Minibinder variants against an Oscillospiraceae transcriptional antiterminator

The target was a transcriptional antiterminator from Oscillospiraceae, possibly a single domain of it.

Target sequence: MYGMDIRNRLDLLKKSGTISQESYDDVLKVAAYFREKNGITLTEENASAFVTHLAMALERVRKGEKVVPLDRGVYEAATREPTFAQASSCCRDIRRILPQIPEAESEYICTHVGVLLARIKEGGKQ

Starting binder sequence: MESAKEEIEKELQQILFQMDLFEAIAFFAERQGDPKLLRIAVRILRKLEELINRTDDVPDDIRNAFKKLKESLDELRRRHRRR

Predicted starting complex, target first:
């Protein structure tokens, strides 16, 4: 939210017991992907919701827990955003990096990536 | 005592999950102007308020973030009523 590094966010989630070190490290792999392949540095301002959701999704997978399916109207709204094609591509790449992520989680992830890409486009280039 | 801590942690995780979802929905509602999305955002904010009110020891940062989300929704609703 205030331009903090995503590591600060991940540190807080780990200290609170919300995520494990394994999930912490997996989110860092995804952050590296965005930096290296997309030229995007994830920050608190542009990606806090995405980072938090991804970290918690990985913990759900580790615990064998399921997520409530995303509301169809919300996902349809995500598909109407100009960033959806790029977000879908990023989501496919994220699932290659983290193949344990199930389809139900991928819709949430793609939605949040679409928002982060839209926020970056509105706020200018990195 | 351990189970009380676990309940608080579970409730905080649900609060964070709902806050993140609210931000995405509000973002789409503002950009697309779809009243259905606005109704969903209102429902999620109401759920957030309930969760925050029943959860002991909610961090001040989360309470402040909720206030900002509520203010942003109120502004969005005012804009839609002008149509």
């Amino acid at each position: 939210m205030y331009g903090m590094d995503i590591r600060n966010r991940l540190d807080l989630l780990k200290k609170s017991g919300t995520i494990s070190q394994e999930s912490y490290d997996d989110v860092l792999k995804v952050a590296a992907y965005f930096r290296e392949k997309n030229g995007i540095t994830l920050t608190e301002e542009n990606a806090s919701a995405f980072v938090t959701h991804l970290a918690m999704a990985l913990e759900r997978v580790r615990k064998g827990e399921k997520v409530v399916p995303l509301d169809r109207g919300v996902y349809e709204a995500a598909t109407r955003e100009p960033t959806f094609a790029q977000a879908s591509s990023c989501c496919r790449d994220i699932r290659r990096i983290l193949p344990q992520i199930p389809e139900a989680e991928s819709e949430y992830i793609c939605t949040h990536v679409g928002v982060l890409l839209a926020r970056i486009k509105e706020g200018g280039k990195q | 005592m351990e189970s009380a801590k676990e309940e608080i942690e579970k409730e905080l995780q649900q609060i964070l999950f709902q806050m993140d979802l609210f931000e995405a929905i509000a973002f789409f509602a503002e950009r697309q102007g779809d009243p259905k999305l606005l109704r969903i955002a209102v429902r999620i904010l109401r759920k957030l308020e309930e969760l925050i009110n029943r959860t002991d020891d909610v961090p001040d940062d989360i309470r402040n973030a909720f206030k900002k989300l509520k203010e942003s929704l109120d502004e969005l609703r005012r804009r839609h009523r002008r149509r």

All structures and binding effects described here were computed, and none was measured.

Variant 1. R31Q replaced an arginine on the binder's first helix that formed salt bridges with target E81 and E122. Predicted affinity showed no real departure from the starting design, which remained the baseline. The glutamine kept only a hydrogen bond to E122, suggesting that a positive charge was dispensable here.

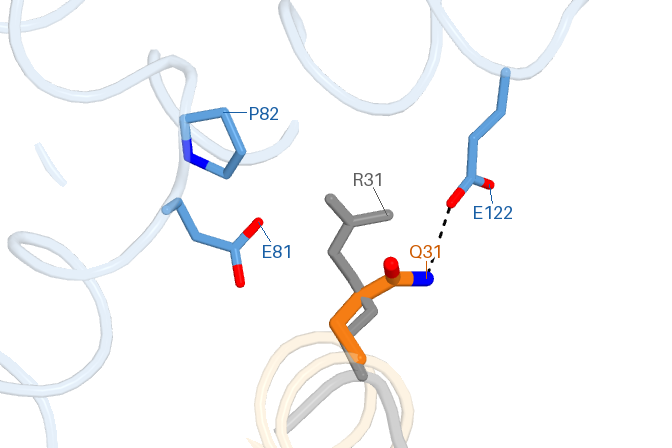
R31Q near target E81, P82 and E122, with the old side chain gray, the new one orange and the target's residues blue. Throughout, dashed lines are the polar contacts of just the one model drawn; the description keeps to bonds found in a majority of the models.

Variant 2. E23D shortened a binder glutamate that grazed target A49 and R119, while I62A trimmed a third-helix residue with no lasting target contact. Predicted binding persisted about unchanged, and the baseline stayed. D23 formed a salt bridge with R119, binder R43 formed another with target D71, and A62 remained uninvolved. Such bridges may gain little over leaving the charges in water.

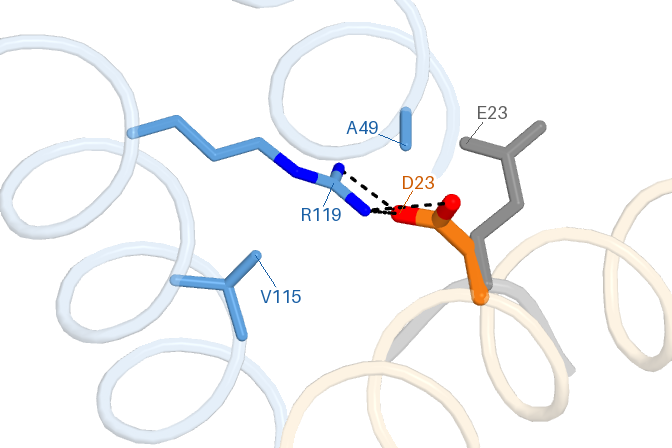
E23D with target A49, V115 and R119.

Variant 3. R31K put lysine in place of the binder arginine that bridged target E81 and E122. The computed effect on binding was neutral, and the replacement was not kept. K31 paired with E122 alone, while binder F17 lost contact with target M56 and binder Q32 no longer lay against target R80. The bridge to E81 again appeared expendable.

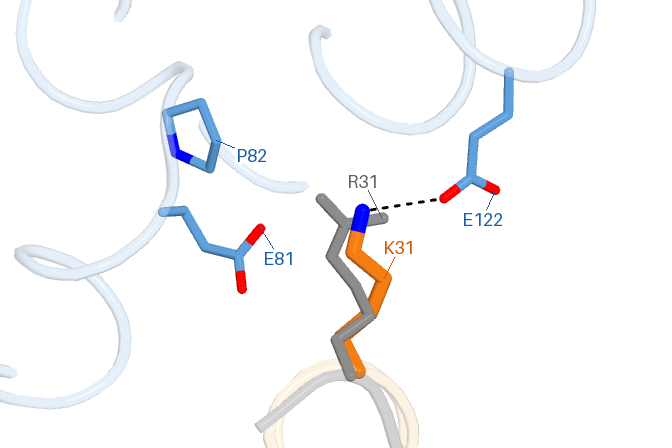
R31K with target E81, P82 and E122.

Variant 4. L21M changed a first-helix leucine that only brushed target L70, Y108 and H112. Bearing this replacement, the binder was predicted to bind about as strongly as the baseline, which was retained. M21 settled against Y108, and binder F17 shifted from target M56 to R60. The flexible methionine seemed to fit the available space without adding much.

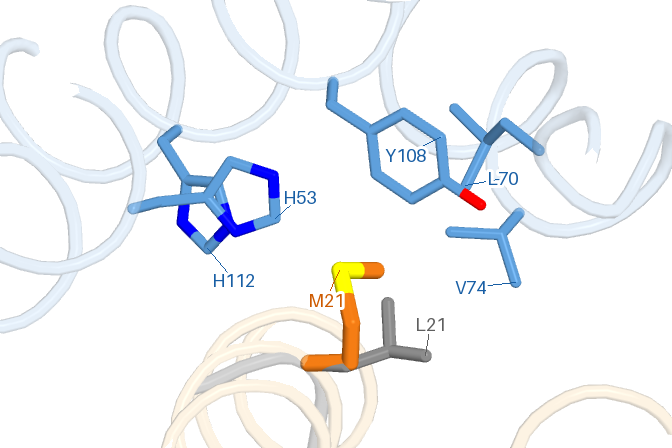
L21M with target H53, L70, V74, Y108 and H112.

Variant 5. L16Y placed an aromatic ring on the binder's first helix, where leucine had rested against target M56. Predicted affinity improved, and this variant became the baseline. Y16 kept M56 and also reached target L13, T18 and T52. Binder E9 met target G17, binder Q13 hydrogen-bonded to the backbone of target T18, and binder F17 moved from M56 to R60. The larger side chain probably covered a mostly nonpolar patch that leucine left exposed, steadying its neighbors against the target loop.

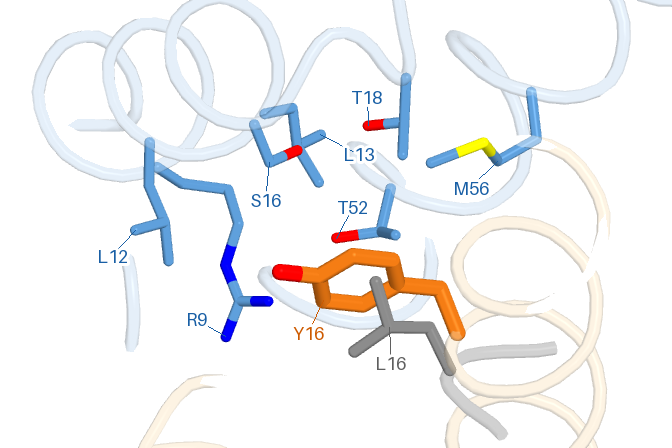
L16Y with target L13, T18, T52 and M56.

Variant 6. L21V shortened the binder leucine lying loosely by target L70, Y108 and H112, and R31H removed the arginine paired with target E81 and E122. Binding was predicted to deteriorate, so the L16Y baseline stood. V21 touched target L70, V74 and Y108, and H31 hydrogen-bonded to both glutamates. However, binder E9 and Q13 lost their contact and hydrogen bond, respectively, with the target's G17–T18 loop, and binder Y16 left target L13. That loosening may explain the decline, though neither replacement could be singled out.

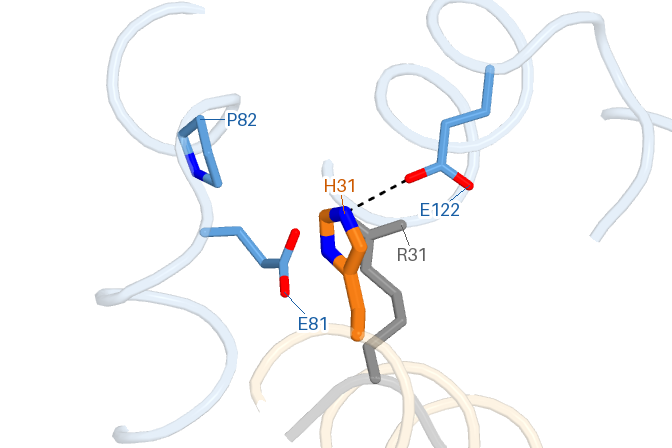
R31H with target E81, P82 and E122.

Variant 7. L12Y enlarged a binder leucine resting on target T18, and D61H changed a third-helix aspartate that skimmed target L12. The pair was computed to be neutral for binding and was dropped. H61 made firmer contact with target L12, but Y12 only grazed T18, and binder Q13 no longer lay against that threonine. The gain and losses may have offset each other.

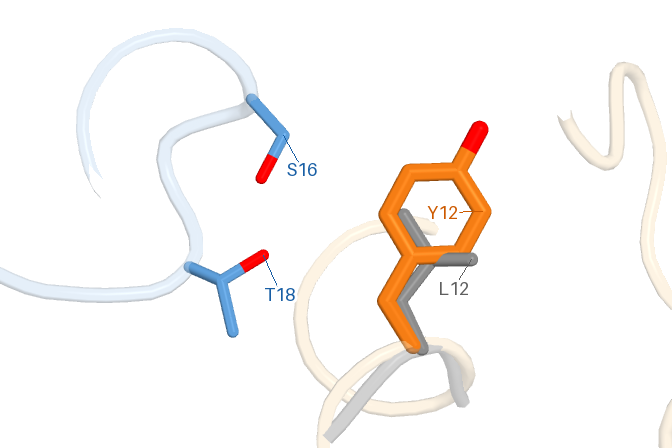
L12Y with target S16 and T18.

Variant 8. E9M and Q13I made two polar binder residues hydrophobic. E9 had touched target G17, while Q13 had contacted target T18 and M56 and hydrogen-bonded to the T18 backbone. With these replacements the binder was expected to bind less strongly, and the baseline stayed. M9 only brushed target S16 and T18. I13 kept the nonpolar contacts but could not supply the hydrogen bond, and binder Y16 came away from target L13, T52 and M56. Disturbing the tyrosine plausibly outweighed new contacts elsewhere, including a salt bridge from binder R43 to target D71.

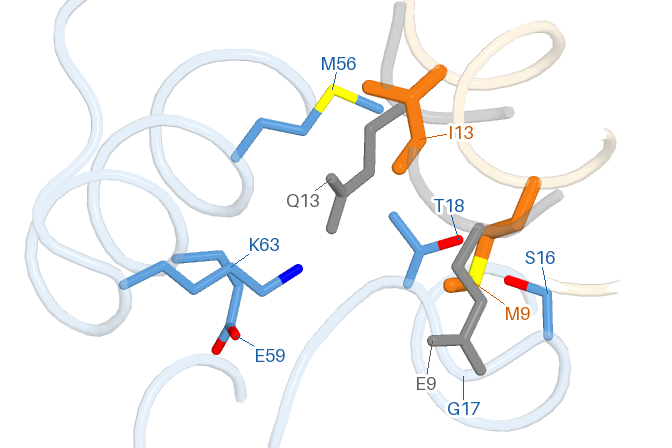
Q13I and E9M with target S16, G17, T18 and M56.

Variant 9. L21F introduced a ring where the binder's leucine lightly touched target L70, Y108 and H112. Predicted affinity fell far below the baseline, and the variant was discarded. F21 lay against target L70 and V74, while binder L37 lost V74. These small contact changes did not explain so large a decline. Since methionine had been tolerated, the site may have lacked room for a rigid ring.

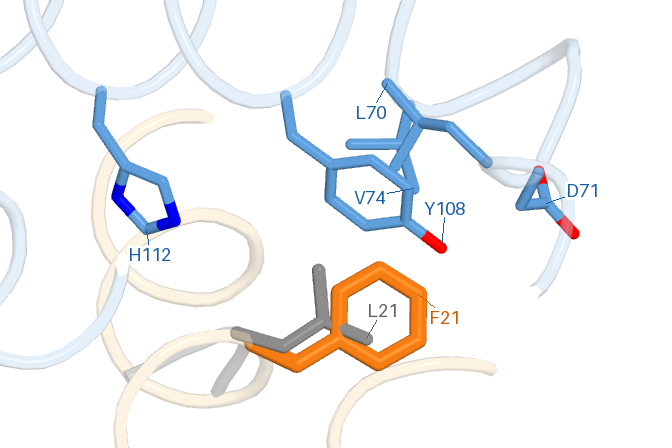
L21F with target L70, D71, V74, Y108 and H112.

Variant 10. Y16F removed the hydroxyl from the binder tyrosine covering target L13, T18, T52 and M56, and F27A removed a first-helix ring lying across target V115, A118 and R119. Modelled binding weakened, leaving the baseline in place. Neither new residue held a lasting target contact, and the contacts that binder E9, Q13 and F17 had gained with L16Y disappeared. Both patches had apparently been uncovered, so the decline could not be assigned to the hydroxyl alone.

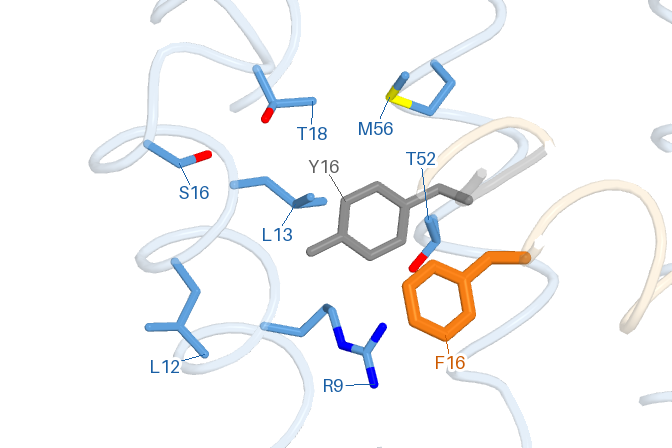
Y16F with target L13, T18, T52 and M56.

Variant 11. Q13R lengthened the binder glutamine contacting target T18 and M56, and R31F removed the arginine bridging target E81 and E122. The predicted effect was neutral, and neither replacement was adopted. R13 preserved the hydrogen bond to the T18 backbone, extended to target E59 and K63, and formed a salt bridge with target E65. F31 merely grazed E122. Either both replacements mattered little, or gains at position 13 balanced losses at 31.

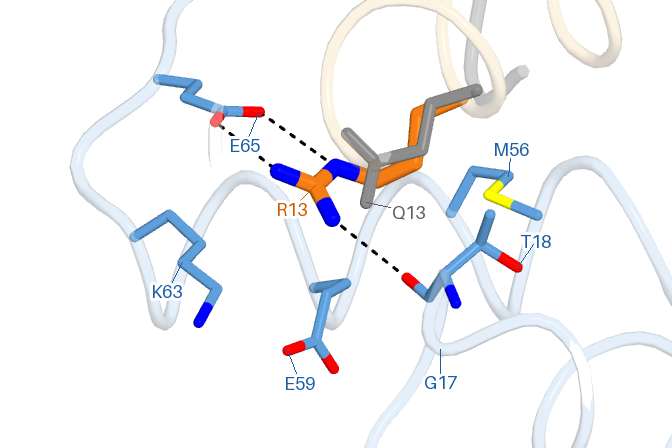
Q13R with target T18, M56, E59, K63 and E65.

Variant 12. D20N neutralized a first-helix aspartate that sat against target A49 and T52 and hydrogen-bonded to the backbone of target H53. The binder carrying it was predicted to bind with much the same strength, so the baseline held. N20 kept A49 and T52 but lost the hydrogen bond, suggesting that neither this bond nor the charge contributed much overall.

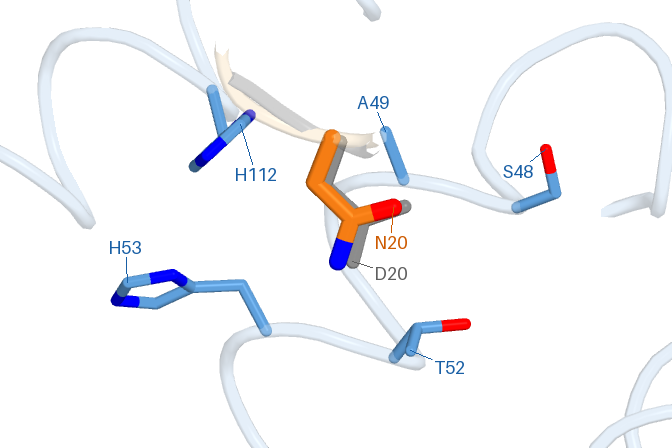
D20N with target A49, T52 and H53.

Variant 13. D20Y enlarged the binder aspartate beside target A49, T52 and H53. Q32M replaced a glutamine at the end of the first helix that hydrogen-bonded to target R80, E81 and the A77 backbone. Computed affinity stayed close to the baseline, which was kept. Y20 touched A49 and T52, and M32 lay along A77 and R80, both without hydrogen bonds. Binder D34 lost its salt bridge with R80, while binder D61 gained one with target R9. Nonpolar contact and gains elsewhere may have compensated for the lost polar bonds.

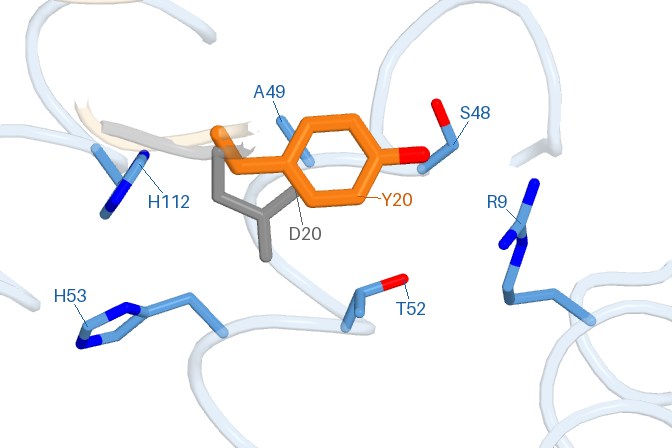
D20Y with target R9, A49, T52 and H53.

Variant 14. Y16N put a small polar residue in place of the binder ring spanning target L13, T18, T52 and M56, and R31F replaced the arginine at target E81 and E122. Predicted binding deteriorated sharply, and the baseline was retained. F31 touched E81, but N16 made no lasting contact, and binder E9 and Q13 detached from target G17 and T18. Because R31F had been tolerated in variant 11, albeit with another partner, losing the tyrosine was the likelier cause.

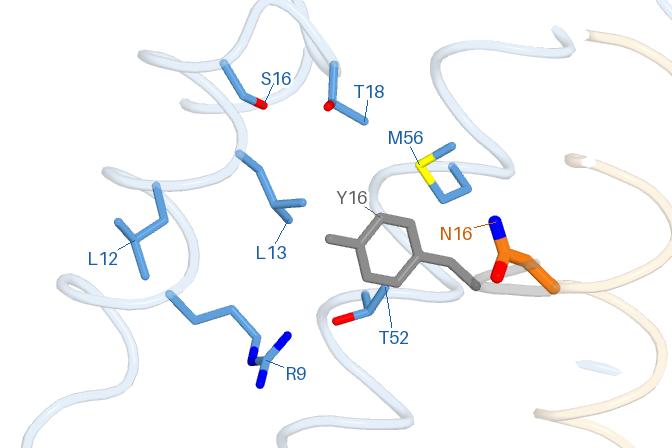
Y16N with target L13, T18, T52 and M56.

Variant 15. E9S shortened the binder glutamate that touched G17 in the target loop. Its modelled effect on binding was neutral, and it was not carried forward. S9 hydrogen-bonded to the G17 backbone, while binder L37 lost target V74. At this edge of the interface, one modest contact probably just stood in for another.

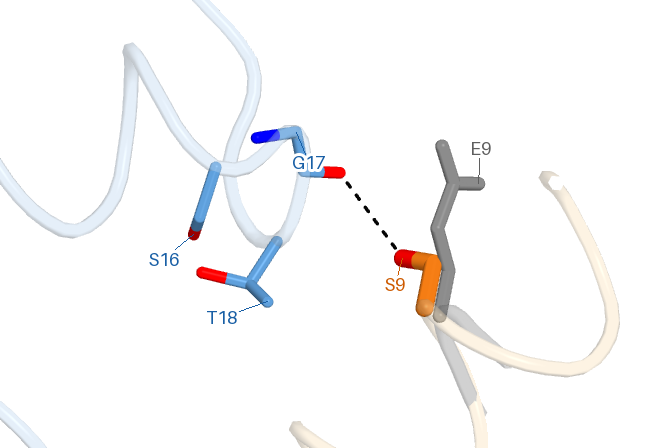
E9S with target S16, G17 and T18.

Variant 16. Q32R added a positive charge where the binder's glutamine hydrogen-bonded to target A77, R80 and E81. This binder was expected to bind about as strongly as the baseline, which remained. R32 kept the bond to the A77 backbone and formed a salt bridge with E81. It also sat close to the like-charged R80, which lost its bridge to binder D34. Attraction and repulsion may have roughly cancelled.

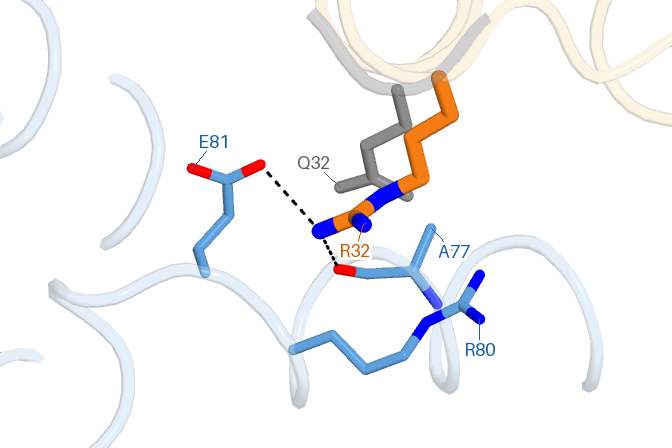
Q32R with target A77, R80 and E81.

Variant 17. Q13F and Q32T replaced two hydrogen-bonding binder glutamines, the first at target T18 and the second at target A77, R80 and E81. Predicted affinity declined, and the pair was set aside. F13 spread over target T18, M56, E59 and R60 but lacked the backbone hydrogen bond. T32 made no lasting contact, and binder D34 and L37 lost R80 and A77, respectively. Threonine was probably too short for a site that had accepted methionine and arginine, although either replacement could have been responsible.

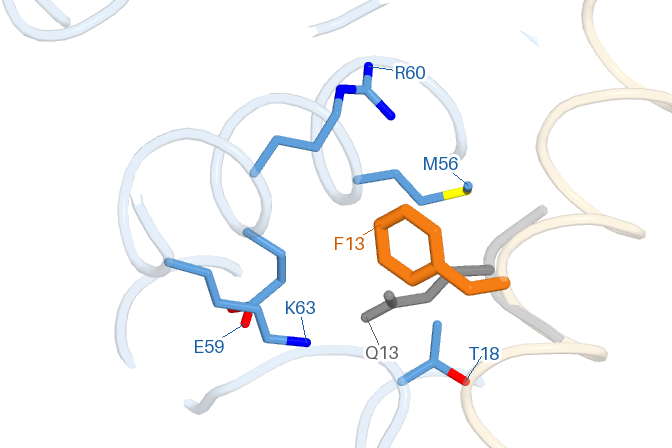
Q13F with target T18, M56, E59 and R60.

Variant 18. F27L reduced the binder ring lying on target V115, A118 and R119, and R31Y replaced the arginine paired with target E81 and E122. Binding was predicted to be far weaker, and the baseline stood. The complex could not be modelled reliably, so no new contacts could be assigned. Position 31 had tolerated several side chains, which cast suspicion on the loss of F27 without isolating it.

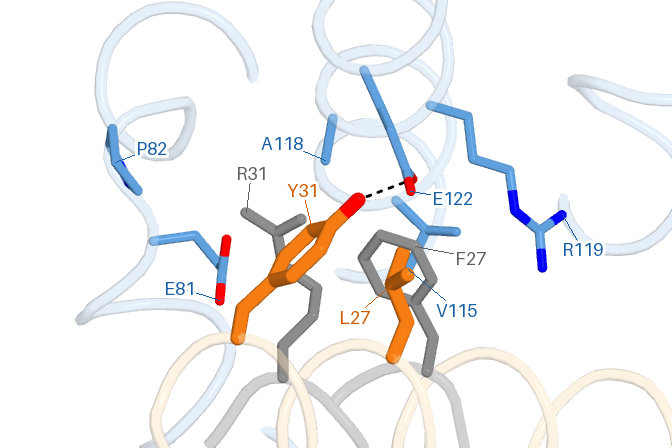
R31Y and F27L with target E81, V115, A118, R119 and E122.

Variant 19. K10R changed a first-helix lysine that grazed target E65, and D20A trimmed the binder aspartate beside target A49, T52 and H53. The computed effect was favorable for binding, and this variant became the baseline. R10 had no lasting target contact, while A20 kept A49 and T52. Binder Q13 gained a hydrogen bond to target K63, and binder Y16 reached target L12. Alanine favors helices and avoids burying a charge, which might explain a benefit that the larger asparagine and tyrosine had not shown. A contribution from K10R could not be excluded.

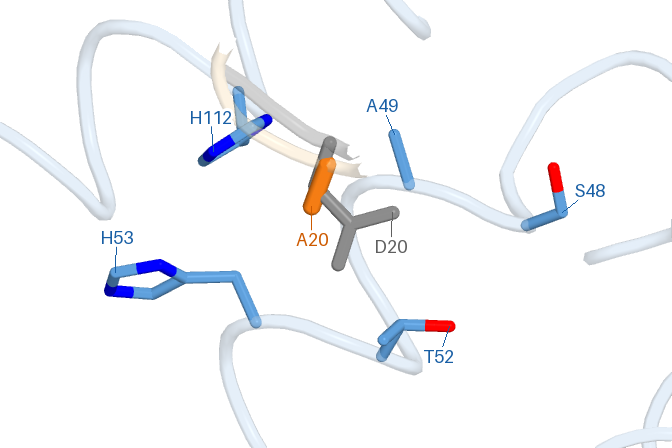
D20A with target S48, A49, T52 and H53.

The best design overall was variant 19, carrying K10R, L16Y and D20A. It was predicted to bind far better than the starting design, with a confidently modelled interface.

Final binder sequence: MESAKEEIERELQQIYFQMALFEAIAFFAERQGDPKLLRIAVRILRKLEELINRTDDVPDDIRNAFKKLKESLDELRRRHRRR

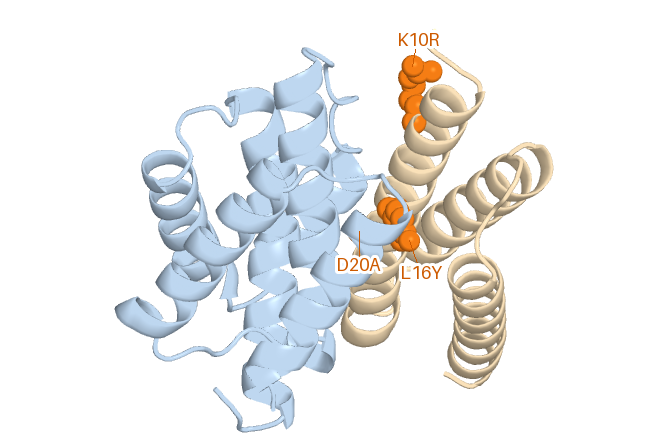
The final complex, with the target pale blue, the binder pale orange and the side chains that differ from the start as orange spheres.

For this target, the predictions favored a binder helix presenting aromatic side chains to several largely nonpolar patches. The clearest preference was for tyrosine at binder position 16, covering target L12, L13, T18, T52 and M56. Binder F27 lay over target V115, A118 and R119, and both paired variants that removed it fared worse. Binder F17, against target H53, R60, V67 and Y108, and binder F28, against target A77, A78, E81, T111 and V115, also carried the modelled interface, though neither was varied. The same held for binder I25, L37 and I40 around target V74 and A77.

Between and around these rings, the predictions favored alanine at binder position 20, seen only together with K10R, and leucine or methionine at 21. Position 13 appeared to suit a hydrogen-bond donor able to reach the target T18 backbone, and position 32 a side chain long enough to reach target A77 and R80. Position 31 was fairly permissive, and added salt bridges brought no clear predicted gain. The changes to avoid were phenylalanine at 21 and, on the evidence of paired replacements, smaller side chains at 16 or 27 and hydrophobic ones at 13.